# Mutating a minibinder against an HDOD domain-containing protein

The target, an HDOD domain-containing protein from Planctomycetota: MAVSSIFRQPRKPKILRSELNQFIIMLRASDVSLIQFGQAIAKHPVVLKQILRTANSSLTGSAVEITEASHAVLFLGTNRVIFLLNTLPPEIIEEDLLSDGDSVVKKT

The starting 68-residue minibinder: SKMLEEFAKAFASFIKSMIKNGASEDKAISMLQKIQKNFTENQPEAIKKKIKKIFEYFADKIREIYNN

The predicted pose of the binder on its target:
């Protein structure tokens, strides 16, 4: 049932590549606000779920469950969360489109 | 300094969650030690020392809660 939390998701919104990159920049900032990050990432429930799942998989035998994104980032460290964001399945990432006459070109 | 303030806020929030969910004292301390290690591993030594002081403050508070 917990693995199937999909039943509780109202939809599976994709995250834009640009949004994902903004989250990574935020996590690298020397003044990162974990609370603000958590509030922003909560708008992307598929990504949030993967962050929480990763943190909780390290809590074997614990009665404590991490349910807040800020707690997950604190526990994992920003580097592991950045690594996770860089390895998300491609099917949940939407490439950005320019409004007219051009397609989003992958940036290195 | 802003990073240290945000770290302390998140630390306090995590501690409150652990106590509410029934973690033992030993588990709570162990979790804080992991957070200290994981969050500081790529920080300058001066920042590690400041975070260690924040960790010690909250570890003492946890001991007070569980034993008083």
């Amino acid at each position: 049932m917990a693995v199937s939390s999909i039943f509780r998701q109202p939809r599976k919104p994709k995250i834009l590549r640009s949004e994902l990159n903004q989250f990574i920049i935020m996590l690298r900032a020397s003044d990162v606000s974990l609370i603000q990050f958590g509030q922003a990432i909560a708008k992307h429930p598929v990504v949030l779920k993967q962050i929480l799942r990763t943190a909780n998989s390290s809590l074997t035998g614990s009665a404590v469950e991490i349910t807040e994104a800020s707690h997950a980032v604190l526990f994992l460290g920003t580097n592991r969360v950045i690594f996770l964001l860089n390895t998300l399945p491609p099917e949940i990432i939407e490439e950005d489109l320019l409004s007219d006459g051009d397609s989003v070109v992958k940036k290195t | 300094s802003k990073m240290l303030e945000e770290f302390a806020k998140a630390f306090a929030s995590f501690i409150k969650s652990m106590i509410k969910n029934g973690a033992s004292e030993d588990k709570a301390i162990s979790m804080l030690q992991k957070i200290q290690k994981n969050f500081t591993e790529n920080q300058p030594e001066a920042i590690k020392k400041k975070i260690k002081k924040i960790f010690e403050y909250f570890a003492d508070k946890i001991r007070e809660i569980y034993n008083n």

Two binder helices lie across a hydrophobic patch formed by target Leu34, Leu74 and Phe75. Target Asp31, Val32 and Ser33 border one side, and His71, Leu59 and the loop around Val64 the other. All structures and binding effects here are computed rather than measured, and could be mistaken.

Each step mutates the best design so far and is compared with it.

## Step 1: Ala23Ile and Lys27Arg

With Ala23Ile and Lys27Arg, the binder is predicted to hold the target about as firmly. Binder Ala23 and Lys27 only graze target Val64 and Ser62. Ile23 rests against Val64 and Arg27 hydrogen-bonds to the target's Thr60 backbone, but these contacts bring no net benefit. Neither mutation is kept.

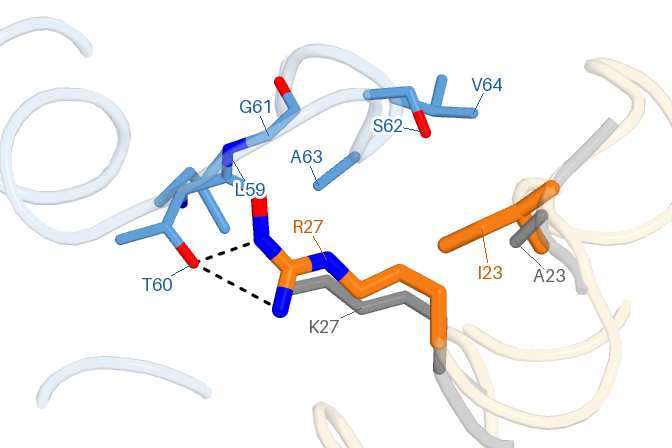
Ala23Ile and Lys27Arg near target Thr60, Ser62 and Val64, with old side chains gray, new ones orange and target residues blue. Dashes in these pictures mark polar contacts in a single prediction; some don't hold up in repeat predictions, and the text doesn't count them.

## Step 2: Ala23Gly

If Ala23Gly is made, predicted binding is worse. Binder Ala23 sits in a loop, brushing target Val64, while the glycine version cannot be placed reliably. Added loop flexibility is a possible cause. Alanine stays.

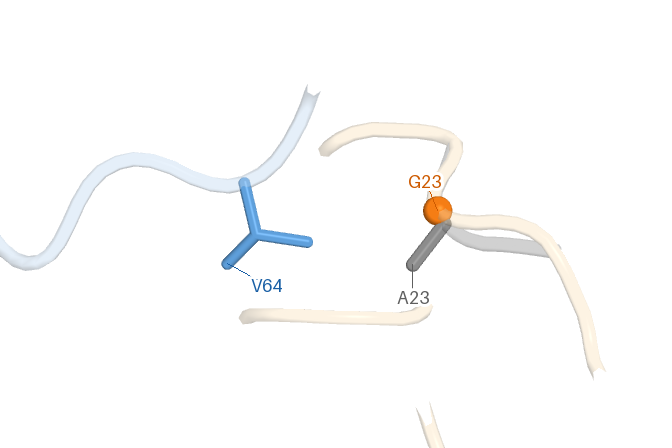
Ala23Gly beside target Val64.

## Step 3: Ile35Thr

The Ile35Thr mutant looks like an improvement in the model, and is kept. On the binder's second helix, the smaller, more polar threonine touches target Leu74 and Phe75 just as isoleucine does. Binder Ser13 gains a backbone hydrogen bond with target His71, so the helices may settle differently, but the local contacts do not explain the gain.

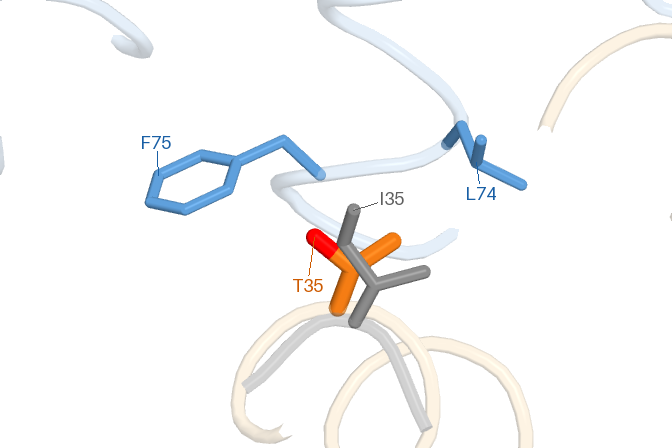
Ile35Thr against target Leu74 and Phe75.

## Step 4: Glu6Ala

Taken alone, Glu6Ala is expected to bind less tightly, and is dropped. Glu6, on the binder's first helix, lies against target Val32 and Ser33 and hydrogen-bonds to the serine. Alanine only skims Val32, and the missing polar group probably explains the loss.

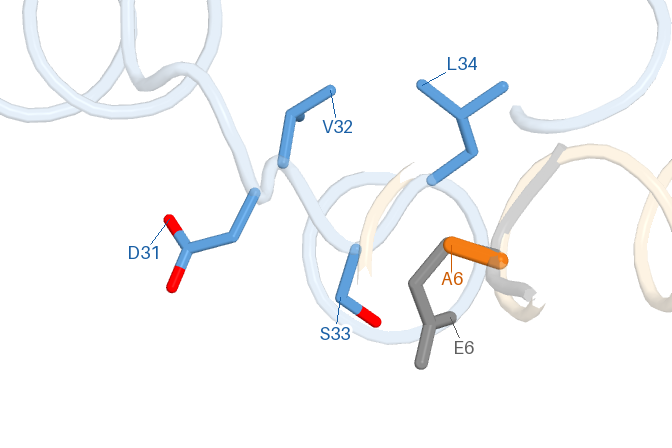
Glu6Ala near target Val32 and Ser33.

## Step 5: Phe14Ile

With Phe14Ile, the modelled grip is weaker. Binder Phe14 nestles among target Ile66, His71, Leu74 and Phe75, with a backbone hydrogen bond to His71. Isoleucine loses that bond and scarcely reaches His71 and Leu74, while contacts shift along the first helix. Its branch next to the backbone may fit poorly here. Phenylalanine stays.

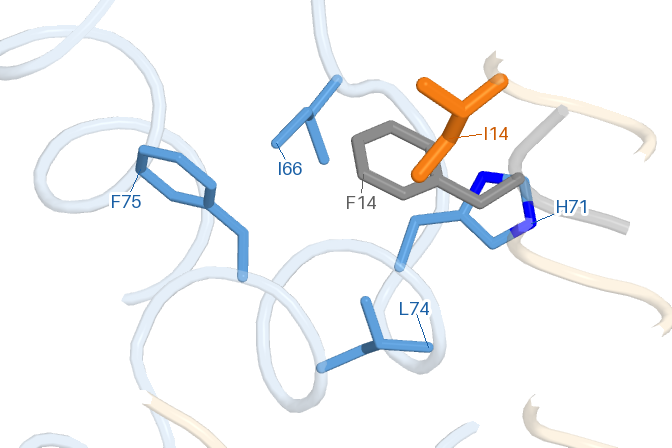
Phe14Ile among target Ile66, His71, Leu74 and Phe75.

## Step 6: Asn38Phe

If Asn38Phe is made, the binder is predicted to bind far worse. Binder Asn38 hydrogen-bonds to the backbone of target Phe75, which a phenylalanine side chain cannot do. The mutant has no dependable modelled position, so the lost bond and added bulk are only likely causes. Asparagine stays.

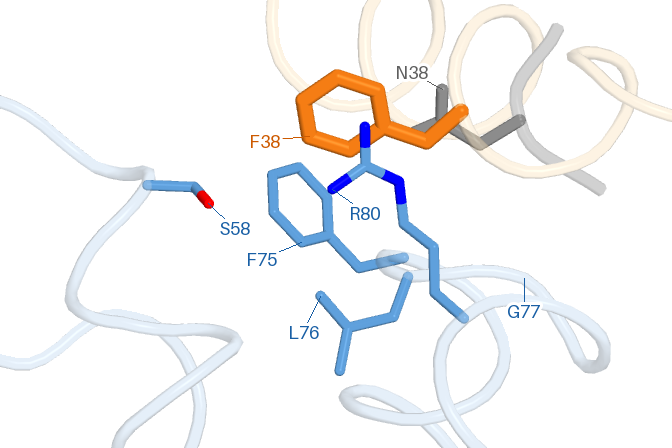
Asn38Phe near target Phe75, Leu76 and Gly77.

## Step 7: Met31Arg and Glu41Val

The Met31Arg, Glu41Val mutant looks like a setback in the prediction. Binder Arg31 keeps methionine's contacts with target Leu59, Val64 and Phe75, adding hydrogen bonds to Ser62 and the Val64 backbone. Binder Val41 gives up the salt bridge to target Arg80. Either that loss or a charge among hydrophobic residues could be responsible. Both mutations are dropped.

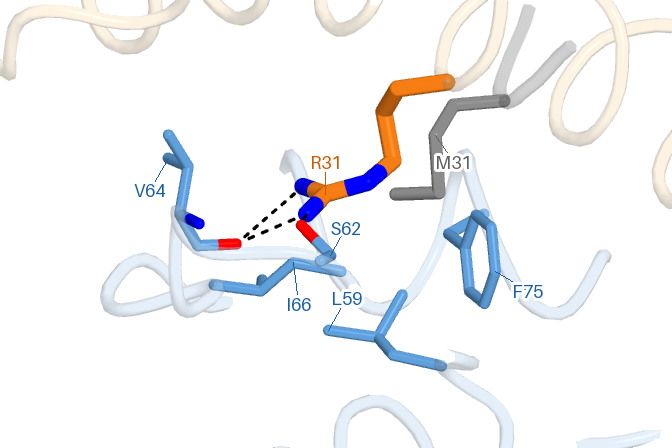
Met31Arg near target Leu59, Ser62, Val64 and Phe75.

## Step 8: Ala10Val

On its own, Ala10Val is computed to bind more tightly, and is carried forward. Binder Ala10 touches target Leu34 and Leu74. Valine's two extra methyl groups also reach target Ile35 and Ser70, apparently filling spare room. Elsewhere, binder Asn42 gains a hydrogen bond to target Asn79, while binder Ser13 loses its backbone bond with target His71.

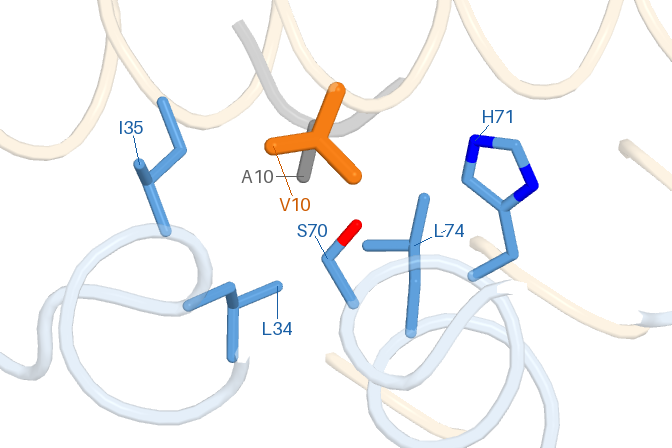
Ala10Val among target Leu34, Ile35, Ser70 and Leu74.

## Step 9: Ser13Ala and Glu41Met

With Ser13Ala and Glu41Met, the predicted hold is far weaker. Binder Ala13 lacks serine's hydrogen bond to target His71, and neighboring Phe14 loses its backbone bond to that histidine too. Binder Met41 cannot replace the salt bridge to target Arg80. Two polar anchors go together, so their shares are unknown. Neither mutation is kept.

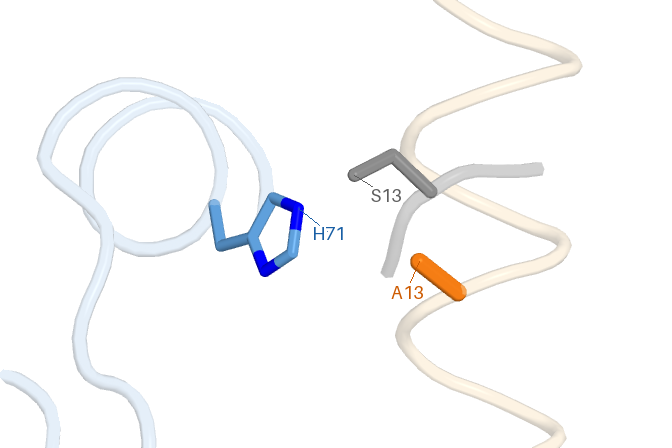
Ser13Ala beside target His71.

## Step 10: Asn21Gln

If Asn21Gln is made, computed binding is better, so glutamine is adopted. Binder Asn21, late in the first helix, hydrogen-bonds to the backbone of target Glu65. Glutamine preserves the bond, and its extra methylene seems to let it lie against Val64 and Glu65 as well.

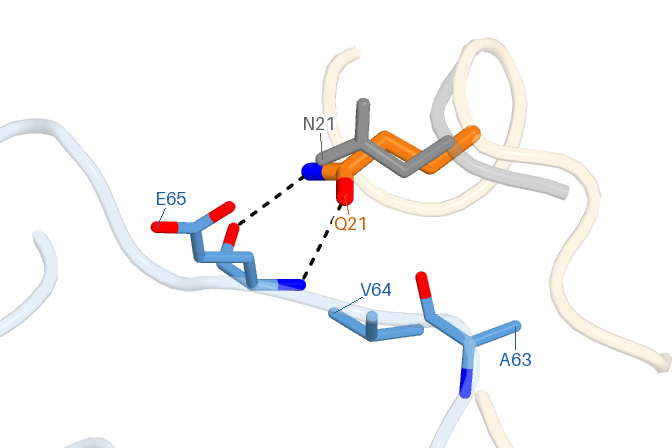
Asn21Gln beside target Val64 and Glu65.

## Step 11: Phe14Leu

Honestly, the Phe14Leu mutant looks like a wash in the model. Binder Leu14 gives up the ring's contacts with target Ile66 and Phe75 but, unlike isoleucine, retains both packing and the backbone bond with His71. That suggests the fit against His71 matters more than aromaticity. Phenylalanine stays.

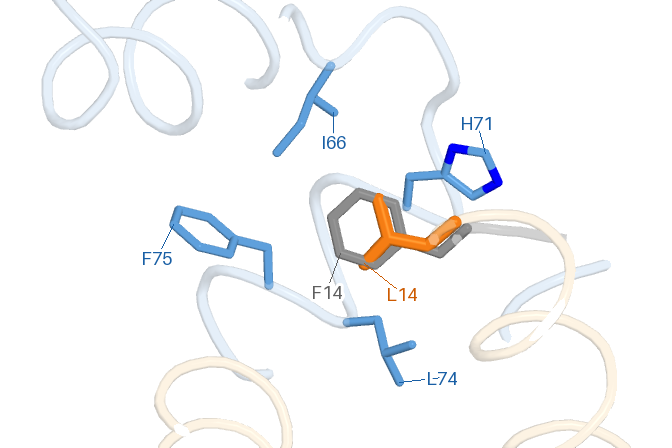
Phe14Leu near target Ile66, His71 and Phe75.

## Step 12: Glu6Asp

Taken alone, Glu6Asp is predicted to bind about as tightly. The shorter binder side chain loses a hydrogen bond to the target's Leu34 backbone, but still bonds to Ser33 and touches target Ile35. Given the alanine result, the Ser33 bond appears to be the important one. Glutamate stays.

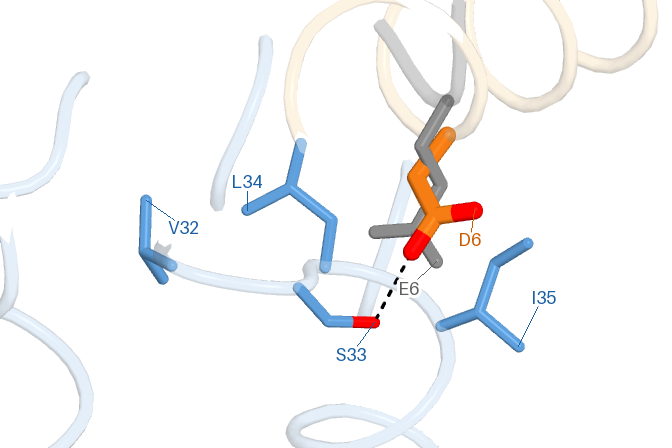
Glu6Asp near target Ser33, Leu34 and Ile35.

## Step 13: Glu6Val and Phe39Val

With Glu6Val and Phe39Val, the binder is expected to hold less firmly. Binder Val6 touches target Ile35 but loses the bonds to Ser33 and Leu34. Binder Val39 still meets target Leu74 but falls short of Leu34. Either loss could account for the result, and both mutations are discarded.

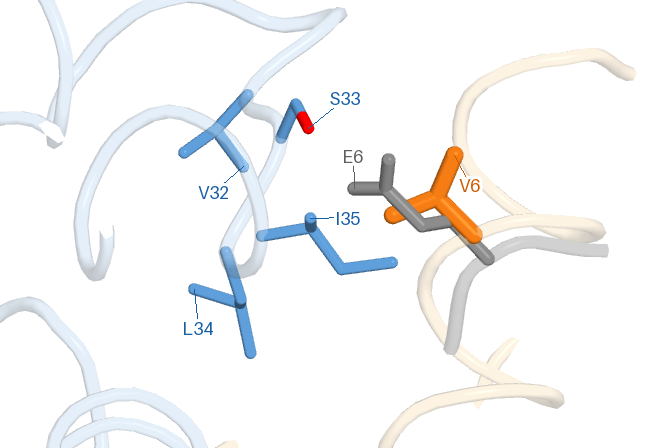
Glu6Val near target Ser33, Leu34 and Ile35.

## Step 14: Phe7Ala

If Phe7Ala is made, the binder is predicted to bind about equally well. Binder Phe7 leans on target Leu74, which alanine hardly reaches. The ring therefore seems to add little, perhaps because other binder residues also cover Leu74. The mutation is not adopted.

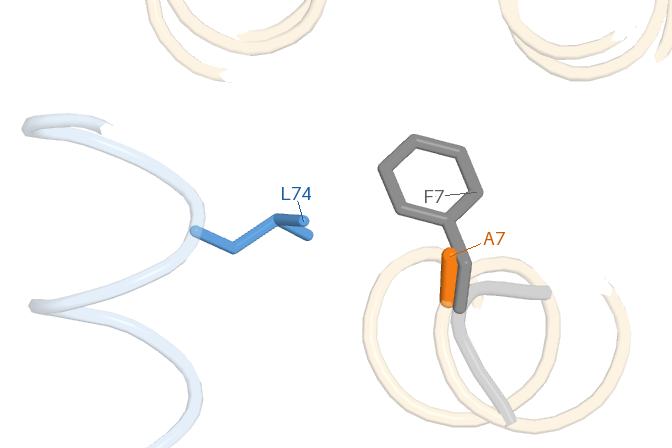
Phe7Ala beside target Leu74.

## Step 15: Gln21Tyr

The Gln21Tyr mutant looks like a large step backward in the prediction. Binder Tyr21 still contacts target Val64 and Glu65, but lacks the hydrogen bond to the Glu65 backbone that both amides make. Packing alone apparently cannot compensate, so glutamine stays.

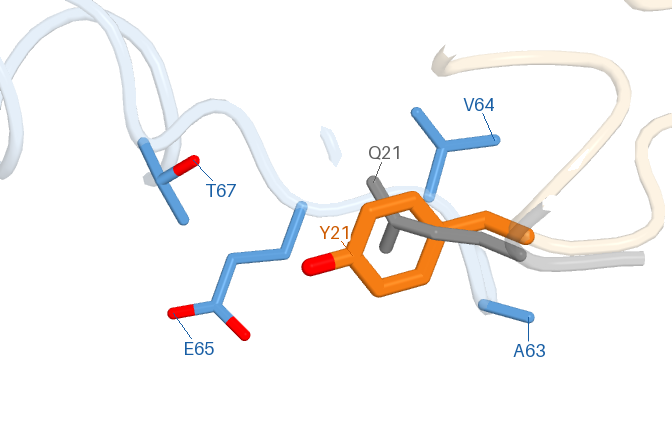
Gln21Tyr beside target Val64 and Glu65.

## Step 16: Val10Ala

By itself, Val10Ala is computed to bind less tightly. Restoring the binder's alanine keeps contact with target Leu34 and Leu74 but loses target Ile35 and Ser70. This mirrors step 8 and supports the idea that valine fills useful space. Valine stays.

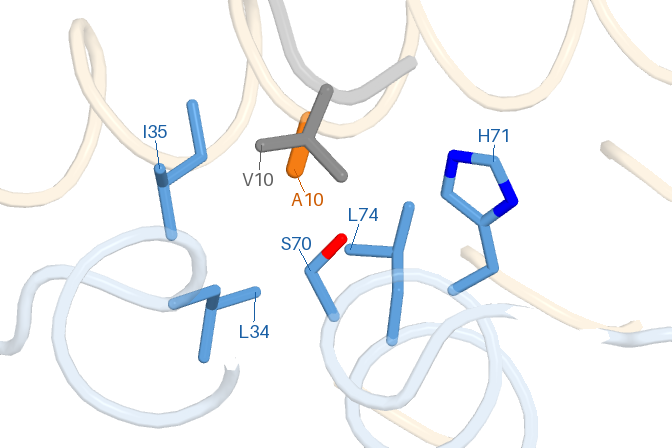
Val10Ala among target Leu34, Ile35, Ser70 and Leu74.

## Step 17: Phe7Tyr and Met31Ile

With Phe7Tyr and Met31Ile, the binder is predicted to hold the target more firmly, and both are kept. Binder Tyr7 trades target Leu74 for Leu34 and hydrogen-bonds to the Val32 backbone. Binder Ile31 retains target Leu59 and Val64 and adds Phe75, which methionine touches only in some designs. Either or both could supply the gain.

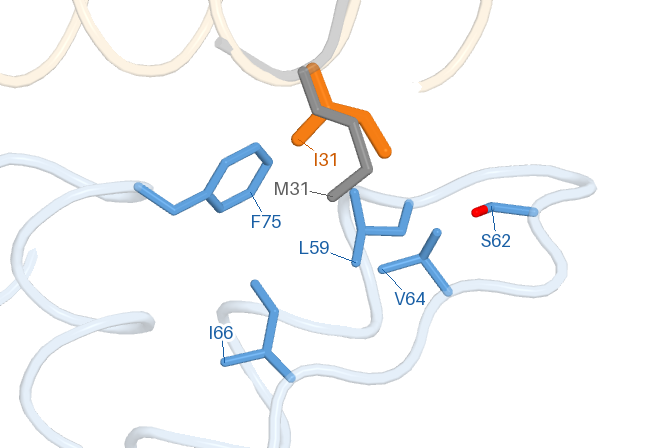
Met31Ile among target Leu59, Val64 and Phe75.

## The resulting design

The best design overall: SKMLEEYAKVFASFIKSMIKQGASEDKAISILQKTQKNFTENQPEAIKKKIKKIFEYFADKIREIYNN

It carries Phe7Tyr, Ala10Val, Asn21Gln, Met31Ile and Ile35Thr. Its interface is modelled with confidence, and it is predicted to bind far better than the starting design.

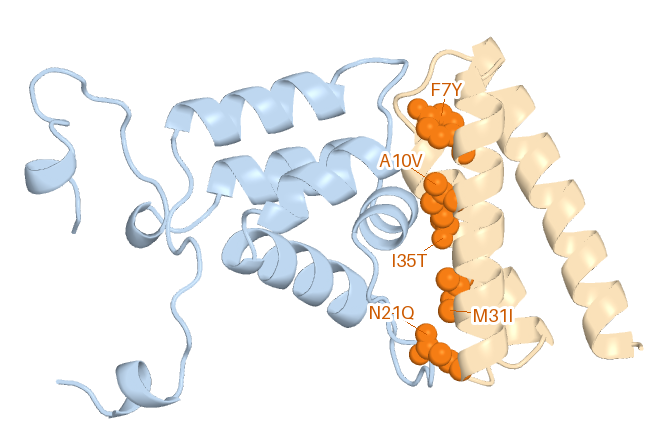
The final complex, with the target pale blue, the binder pale orange and the changed side chains as orange spheres.

## What this target wants from a binder

The predictions favor a well-fitted hydrophobic center over target Leu34, Leu74 and Phe75. On the binder, that means valine over alanine at position 10, phenylalanine or leucine at 14, and threonine over isoleucine at 35. Tyr7 and Ile31 are favored as a pair.

Around that center, they favor polar side chains that reach specific partners: glutamate or aspartate at binder position 6 for target Ser33, glutamine at 21 for the Glu65 backbone, and asparagine at 38 for the Phe75 backbone. Binder Ser13 and Glu41, facing target His71 and Arg80, also seem worth keeping, though neither is mutated alone.

The predictions argue against nonpolar replacements for these polar residues, especially aromatic rings at 21 or 38, and against isoleucine at 14 or glycine at 23.